# Side-chain replacements in an antibody Fv modelled against an integrase arm-type DNA-binding domain

An asparagine at the end of a target helix, surrounded by heavy-chain loops, was the most distinctive residue of this site. The target was an integrase arm-type DNA-binding domain-containing protein from Campylobacterales, possibly represented by a single domain. All structures and binding effects described here were computed, not measured.

Target sequence: MPRVVTPLNTKQIEALKPQEKAYTKADGNGLQLLIKPNGSKLWEFIYKSPTYPNKRRKTSFGTFPNTTLKTARNKRTEYITKIRNNIDPLDEKQEAKLLNPNYAIEPH

Starting Fv: VH: QVQLVQSGAEVKKPGASVKVSCKASGYTFTTYSIHWVRQAPGQGLEWMGNINAKSGNTNYAEKFKNRVTMTRDTSISTAYMELSRLRSDDTAVYYCARNYNGSGMAYWGQGTLVTVSS VL: DIVMTQSPLSLPVTPGEPASISCRSSQNLNQSGDIALVEWYLQKPGQSPQLLIYKVSNRASGVPDRFSGSGSGTDFTLKISRVEAEDVGVYYCFQLTQYPLTFGQGTKVEIK

This is the structural model for those sequences.
Amino acid sequence: MPRVVTPLNTKQIEALKPQEKAYTKADGNGLQLLIKPNGSKLWEFIYKSPTYPNKRRKTSFGTFPNTTLKTARNKRTEYITKIRNNIDPLDEKQEAKLLNPNYAIEPH
Amino acid sequence: QVQLVQSGAEVKKPGASVKVSCKASGYTFTTYSIHWVRQAPGQGLEWMGNINAKSGNTNYAEKFKNRVTMTRDTSISTAYMELSRLRSDDTAVYYCARNYNGSGMAYWGQGTLVTVSS
Amino acid sequence: DIVMTQSPLSLPVTPGEPASISCRSSQNLNQSGDIALVEWYLQKPGQSPQLLIYKVSNRASGVPDRFSGSGSGTDFTLKISRVEAEDVGVYYCFQLTQYPLTFGQGTKVEIK
């Protein structure tokens, strides 16, 4: 049963203070912010791999505020689109770089 | 140029099985997935499932889960959809479609008519 | 399952006039402020479907700018600013927010 998560807003994110240990705040749908003891705030995306059953994968979308809440959510949407197409976005990114460094930039 | 070319039309009797092929060209087959969509005569589009071309993992719509098998052969860049225990209401055009970066189904096969009649 | 309900199901139009097609989802598709994963497809008579719009409002490659998409939550709209004869066919909305992926029932656009 999916848990209801209250989405973050930028004001809440700015108010988060470092603690002795790293902690996370969820935005929902696999996106969370990791607050490190040094004050760094890192966007993390966690999802169940469509390629490797029972494997959960985690990746970073960069640090707040260089990566804004809006940008992190757009990246989440991009990843979810691939996942719903039955594609593991981390495997696609790695394979494309090995075969064609420019693959990630498709014609529109 | 991306192309999806499907096998030809089939006529089947109730209770039989059909296996439709979808040969891909113009891209690296294992990089994308293949969706299967059907359309009964005069009716709308119905999503049946998809297959990851690299791993072979599938997701099926519940309606078809016990009767459909989606596979692929990476050596010939071909996806397959097999539907068993056919009924007359399985008469439809069956499409394969490839996802695009950022979207669902940007490239479509020409469709394969499967007619199920007694 | 997310049910996508289109309105109207039949839409007779005069060339040069605007057209608007509504699609309502049975669930909110914008959880956590995401852009909804809603797409629009056109199936012209005798052809395979073609992608028109993805992520609510983005036109696919080669799609004329007379087509636009909008919406959020449960309500999504495809607009054609000036209908042309080549725009006849059946329009489908589609969601890929969650499995099973689902189409609307279709809207037949025809010239009168």

Numbering runs sequentially along each chain. Binder residues are marked VH or VL, and unmarked residues belong to the target. The asparagine, N85, and its neighbours R84 and N86 met the VH loops and VL CDR-L3, while CDR-L1 lay near N29 and R76. Each mutant was compared with the reference, the best design up to that point.

## VH N52E

VH N52E was predicted to weaken binding severely and was discarded. The CDR-H2 asparagine had hydrogen-bonded to T51 and the N86 backbone. The mutant gave no reliable pose, but a longer, charged side chain unable to donate hydrogen bonds probably suited this spot poorly.

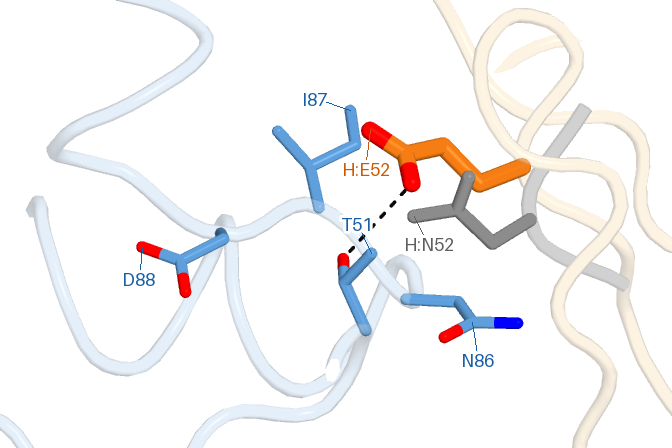
VH N52E is shown near T51, N86, I87 and D88, with the old side chain gray, the new one orange and target residues blue. Here and below, any dashes link polar atoms that lie close in one sampled model; the text follows the consensus of the predictions, so the two can differ.

## VH N99S

VH N99S left predicted binding about the same and was not kept. Serine in CDR-H3 rested against N85 as asparagine had. Contacts from CDR-H1 to E92 and E95 appeared, while hydrogen bonds from VH N50 to R84 and VH S103 to N85 disappeared.

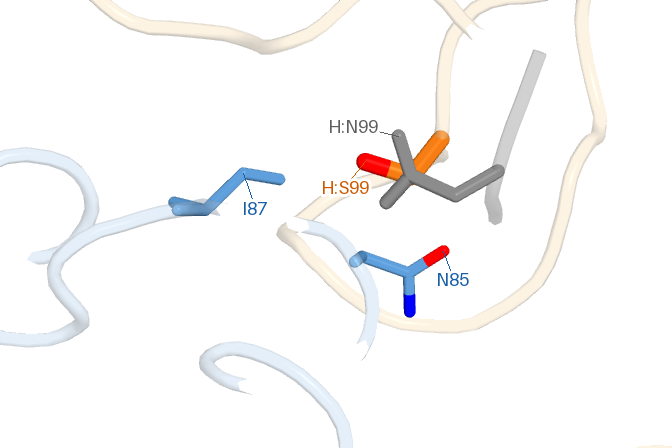
VH N99S is shown with N85 and I87.

## VL S61A

No change in binding was predicted for VL S61A, and serine stayed. Neither side chain at this CDR-L2 position made lasting contact with the target.

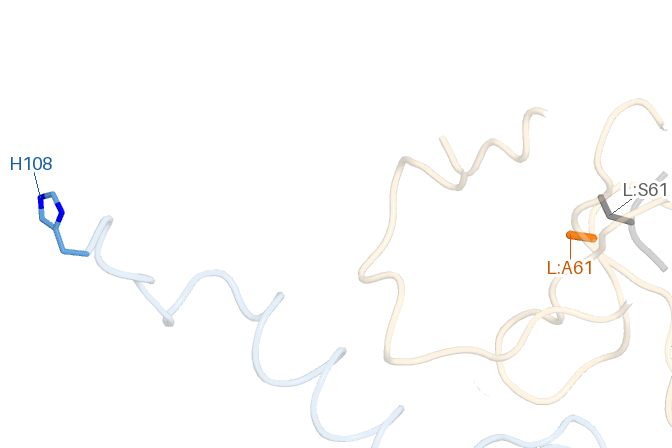
VL S61A is shown with H108.

## VL T97L

VL T97L was predicted to strengthen binding and became the reference. This CDR-L3 position hydrogen-bonded to R84 through its backbone both before and after. With no new contact, and VH S33 to I87 and VL S32 to R76 lost, the contacts did not explain the gain.

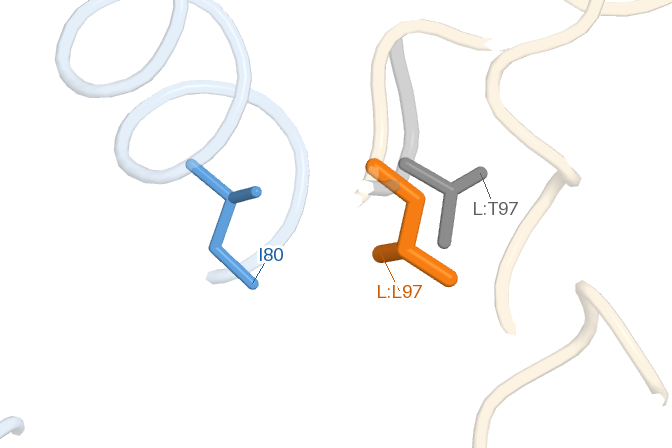
VL T97L is shown with I80.

## VH G102D

VH G102D was expected to help binding and joined VL T97L in the reference. The CDR-H3 glycine had only grazed T81, and aspartate grazed T81 and H108. Such light contact left the cause unclear, although replacing glycine may have steadied the loop.

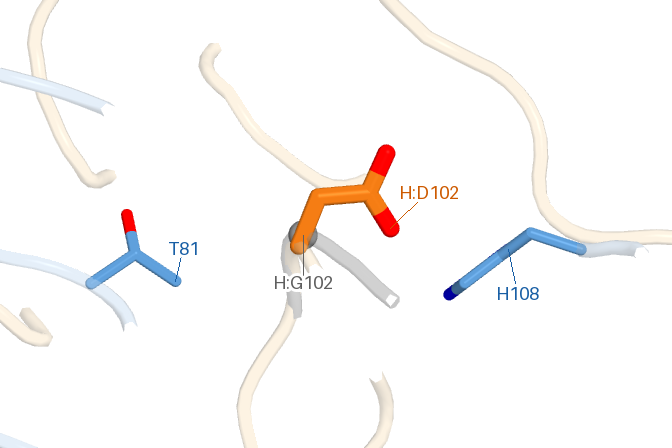
VH G102D is shown with T81 and H108.

## VL A60P

Predicted binding was essentially unaltered by VL A60P, which was dropped. Neither residue engaged the target steadily from CDR-L2. The pose shifted and salt bridges from VH K54 to E95 and VH R98 to E106 were lost, suggesting that these contributed little.

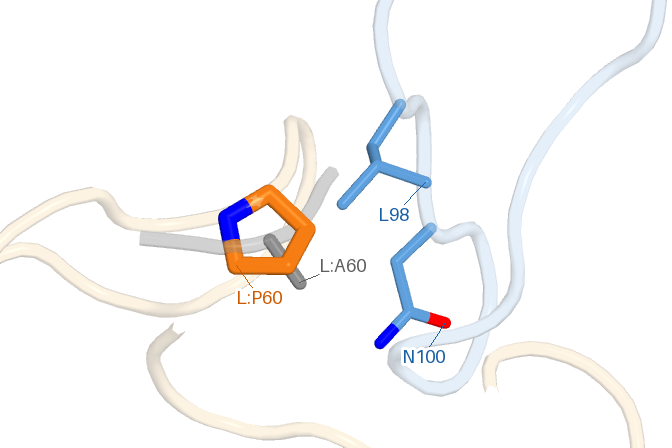
VL A60P is shown with L98 and N100, with the old binder laid onto the new pose.

## VL Y99L

VL Y99L was expected neither to help nor to hurt, so tyrosine remained. Leucine still lay against R84 from CDR-L3 but could not reproduce the hydrogen bonds to the I83 and R84 backbone. New contacts between VH N57 and T51 may have compensated.

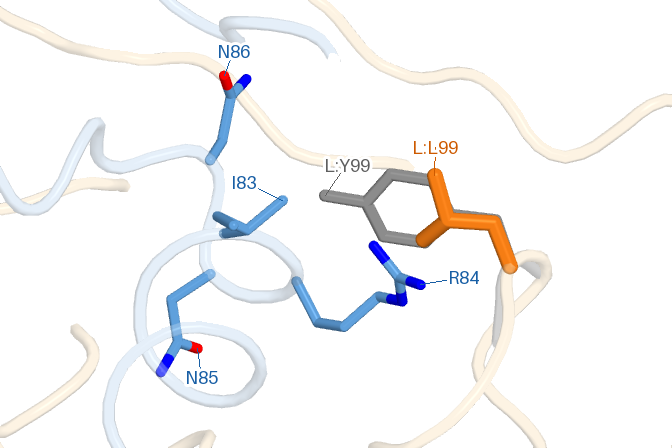
VL Y99L is shown with I83, R84, N85 and N86.

## VH Y100F

VH Y100F had no appreciable predicted effect and was set aside. The CDR-H3 tyrosine had lain along the target's tail at E106, P107 and H108, hydrogen-bonding to the P107 backbone. Phenylalanine retained only the H108 contact, so the hydroxyl seemed dispensable.

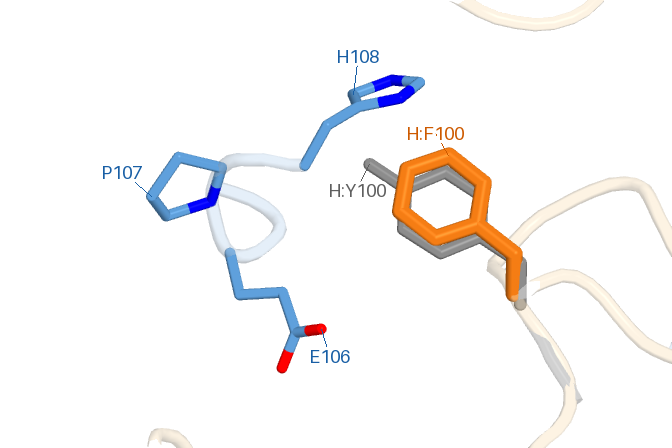
VH Y100F is shown with E106, P107 and H108.

## VH S103P

A large loss of binding was predicted for VH S103P, and it was rejected. The serine backbone had hydrogen-bonded to N85, whereas proline leaned on T81; bonds from VH S33 and VH N50 to the target backbone also vanished. Proline lacks an amide hydrogen and probably distorted CDR-H3. The missing N85 bond alone was an unlikely cause, since VH N99S had lost it without penalty.

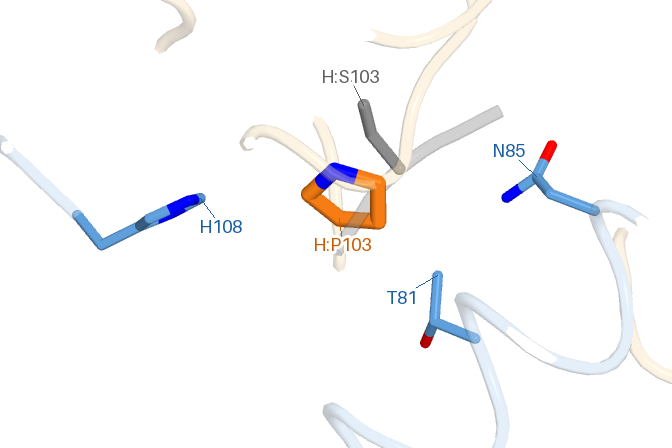
VH S103P is shown with T81, N85 and H108, with the old binder laid onto the new pose.

## VH Y100I

With VH Y100I, predicted binding held level, and the reference stood. Isoleucine gave up the tyrosine's tail contacts and merely brushed N85, while VH Y32 and VH R98 lost E106. Together with the phenylalanine result, this implied that the tail offered little.

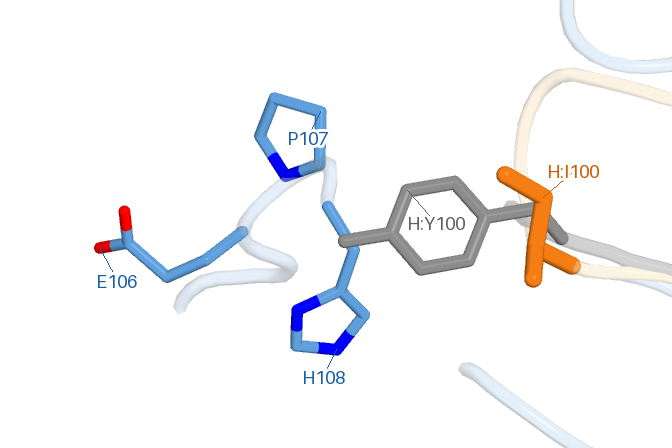
VH Y100I is shown with E106, P107 and H108.

## VL L37I

VL L37I was predicted to be neutral and was not adopted. In CDR-L1, leucine had contacted T77, and isoleucine reached I80 as well. Nearby contacts were both gained and lost, and either aliphatic shape appeared to fit this helix face.

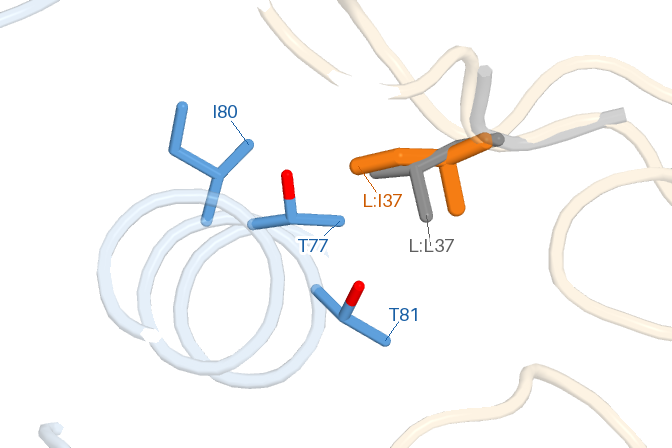
VL L37I is shown with T77, I80 and T81.

## VH N57F

Binding was expected to stay much the same with VH N57F, which was not retained. Phenylalanine in CDR-H2 exchanged a hydrogen bond to the P50 backbone for packing against P50, T51 and P53, apparently an even trade. Its own backbone still bonded to N86.

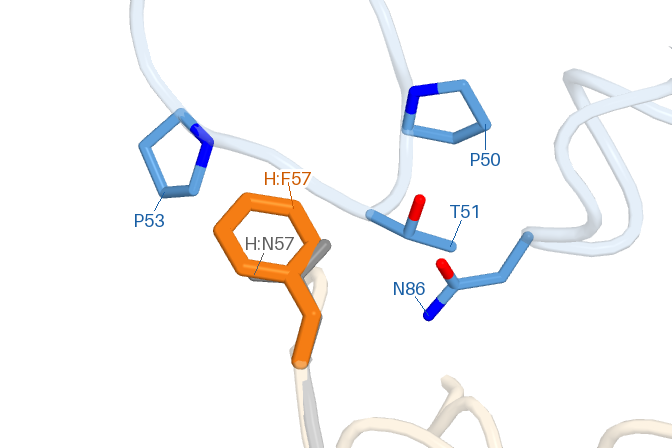
VH N57F is shown with P50, T51, P53 and N86.

## VL A60R

VL A60R made little predicted difference, and alanine stayed. Alanine had no persistent target contact, and even the long arginine only skimmed H108, consistent with a peripheral position.

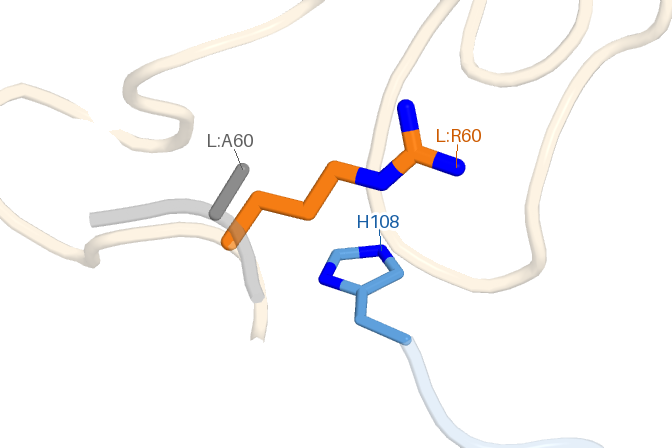
VL A60R is shown with H108.

## VH S33N

VH S33N was expected to hurt binding badly and was discarded. The CDR-H1 serine had hydrogen-bonded to the backbone of N85 and N86. Asparagine kept the N85 backbone bond and added contacts with the N85 side chain and I87, but lost N86. VH N50 also lost its R84 bond and N86 packing, suggesting that the extra bulk disturbed a closely fitted network.

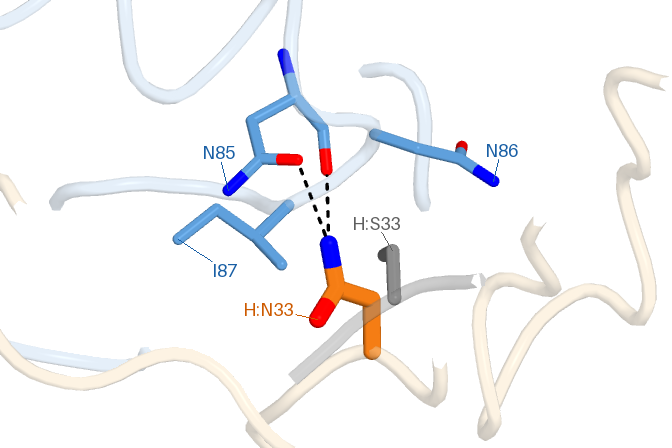
VH S33N is shown with N85, N86 and I87.

## VH G104S

The prediction for VH G104S showed no real change in binding, so glycine remained. Serine turned a glancing CDR-H3 contact with N85 into a hydrogen bond, while several VH residues lost E106. Another polar partner for N85 brought no evident net benefit.

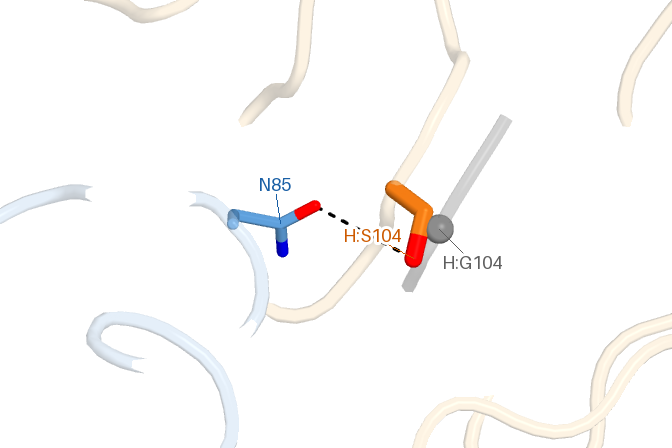
VH G104S is shown with N85.

## VL L96Y

VL L96Y was predicted to weaken binding sharply and was rejected. Leucine in CDR-L3 had packed against R84, whereas tyrosine contacted T81 instead. The ring was probably too large to sit against the arginine as leucine had.

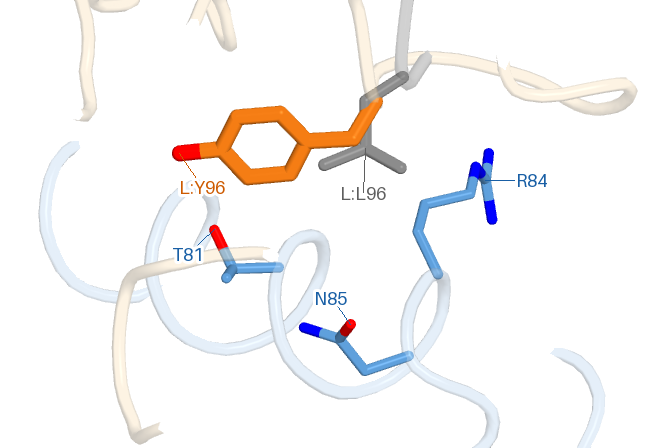
VL L96Y is shown with T81, R84 and N85.

## VL D34R

A steep fall in predicted binding followed VL D34R, which was dropped. The CDR-L1 aspartate had formed a salt bridge with R76 and a hydrogen bond with T77; arginine lost these and rested on N29. Positive charge near R73 and R76 was probably repelled.

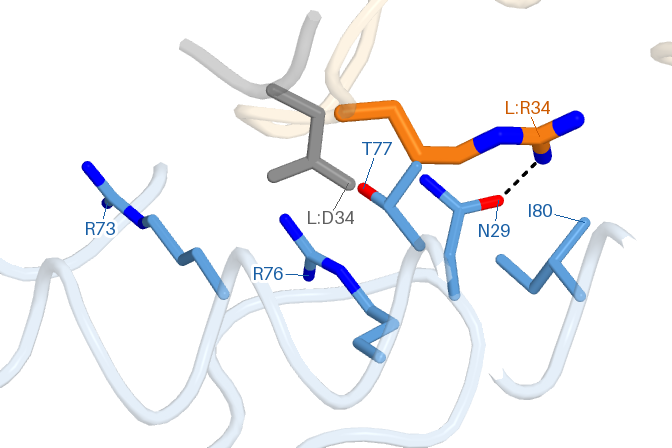
VL D34R is shown with N29, R73, R76, T77 and I80.

## VL Q31L

VL Q31L was predicted to strengthen binding and entered the reference. The CDR-L1 glutamine had contacted N29, with a backbone hydrogen bond to R76. Leucine lost that bond but packed against N29, T77 and I80, plausibly covering nonpolar helix surface. Next door, VL S32 gave up P7 and R73 while gaining G28 and backbone bonds to N29 and R76.

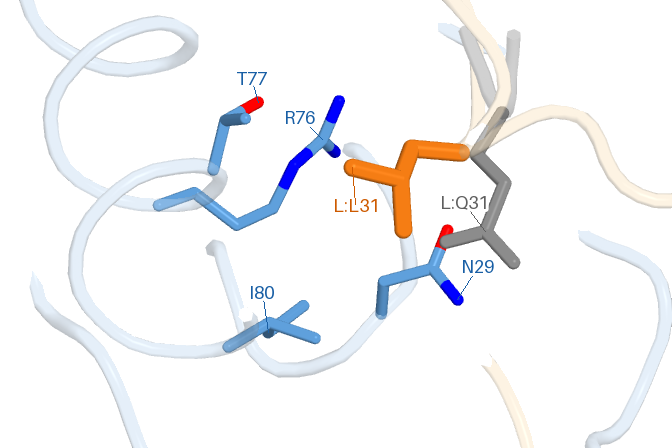
VL Q31L is shown with N29, R76, T77 and I80.

## The resulting design and what the target favored

The best design combined VL T97L, VH G102D and VL Q31L. It was predicted to bind far more strongly than the starting Fv, with a confidently modelled interface.

Final Fv: VH: QVQLVQSGAEVKKPGASVKVSCKASGYTFTTYSIHWVRQAPGQGLEWMGNINAKSGNTNYAEKFKNRVTMTRDTSISTAYMELSRLRSDDTAVYYCARNYNDSGMAYWGQGTLVTVSS VL: DIVMTQSPLSLPVTPGEPASISCRSSQNLNLSGDIALVEWYLQKPGQSPQLLIYKVSNRASGVPDRFSGSGSGTDFTLKISRVEAEDVGVYYCFQLLQYPLTFGQGTKVEIK

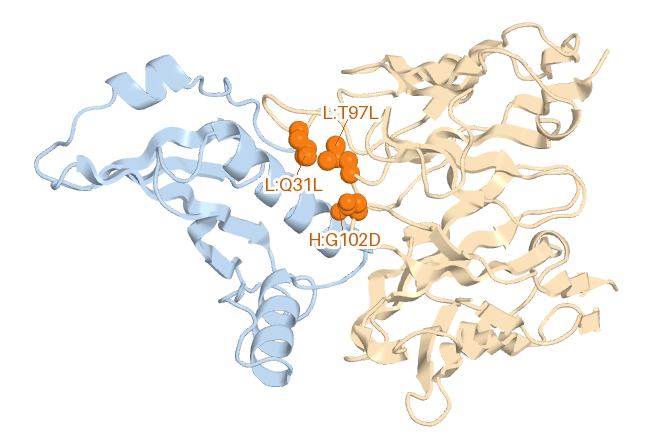
The whole final complex is shown with the target pale blue, the binder pale orange and side chains that differ from the start as orange spheres.

The predictions favored compact polar residues around R84, N85 and N86. VH S33, VH H35, VH N50 and VH N52 supplied hydrogen bonds there, many to the target backbone, supported by the backbones of VH N57, VH S103 and VL L97. Against R84, leucine was preferred to tyrosine at VL 96, while either served at VL 99.

On the light-chain side, the predictions favored leucine at VL 31, against T77 and I80. Aspartate was preferred to arginine at VL 34, although in the final model it packed against R73 and no longer bridged to R76. Leucine at VL 97 and aspartate at VH 102 were also favored, for reasons the contacts left open.

The changes to avoid, according to the predictions, were glutamate at VH 52, added bulk at VH 33 or VL 96, proline at VH 103 and positive charge at VL 34. Replacements in CDR-L2 or facing the target's tail at VH 100 made little predicted difference.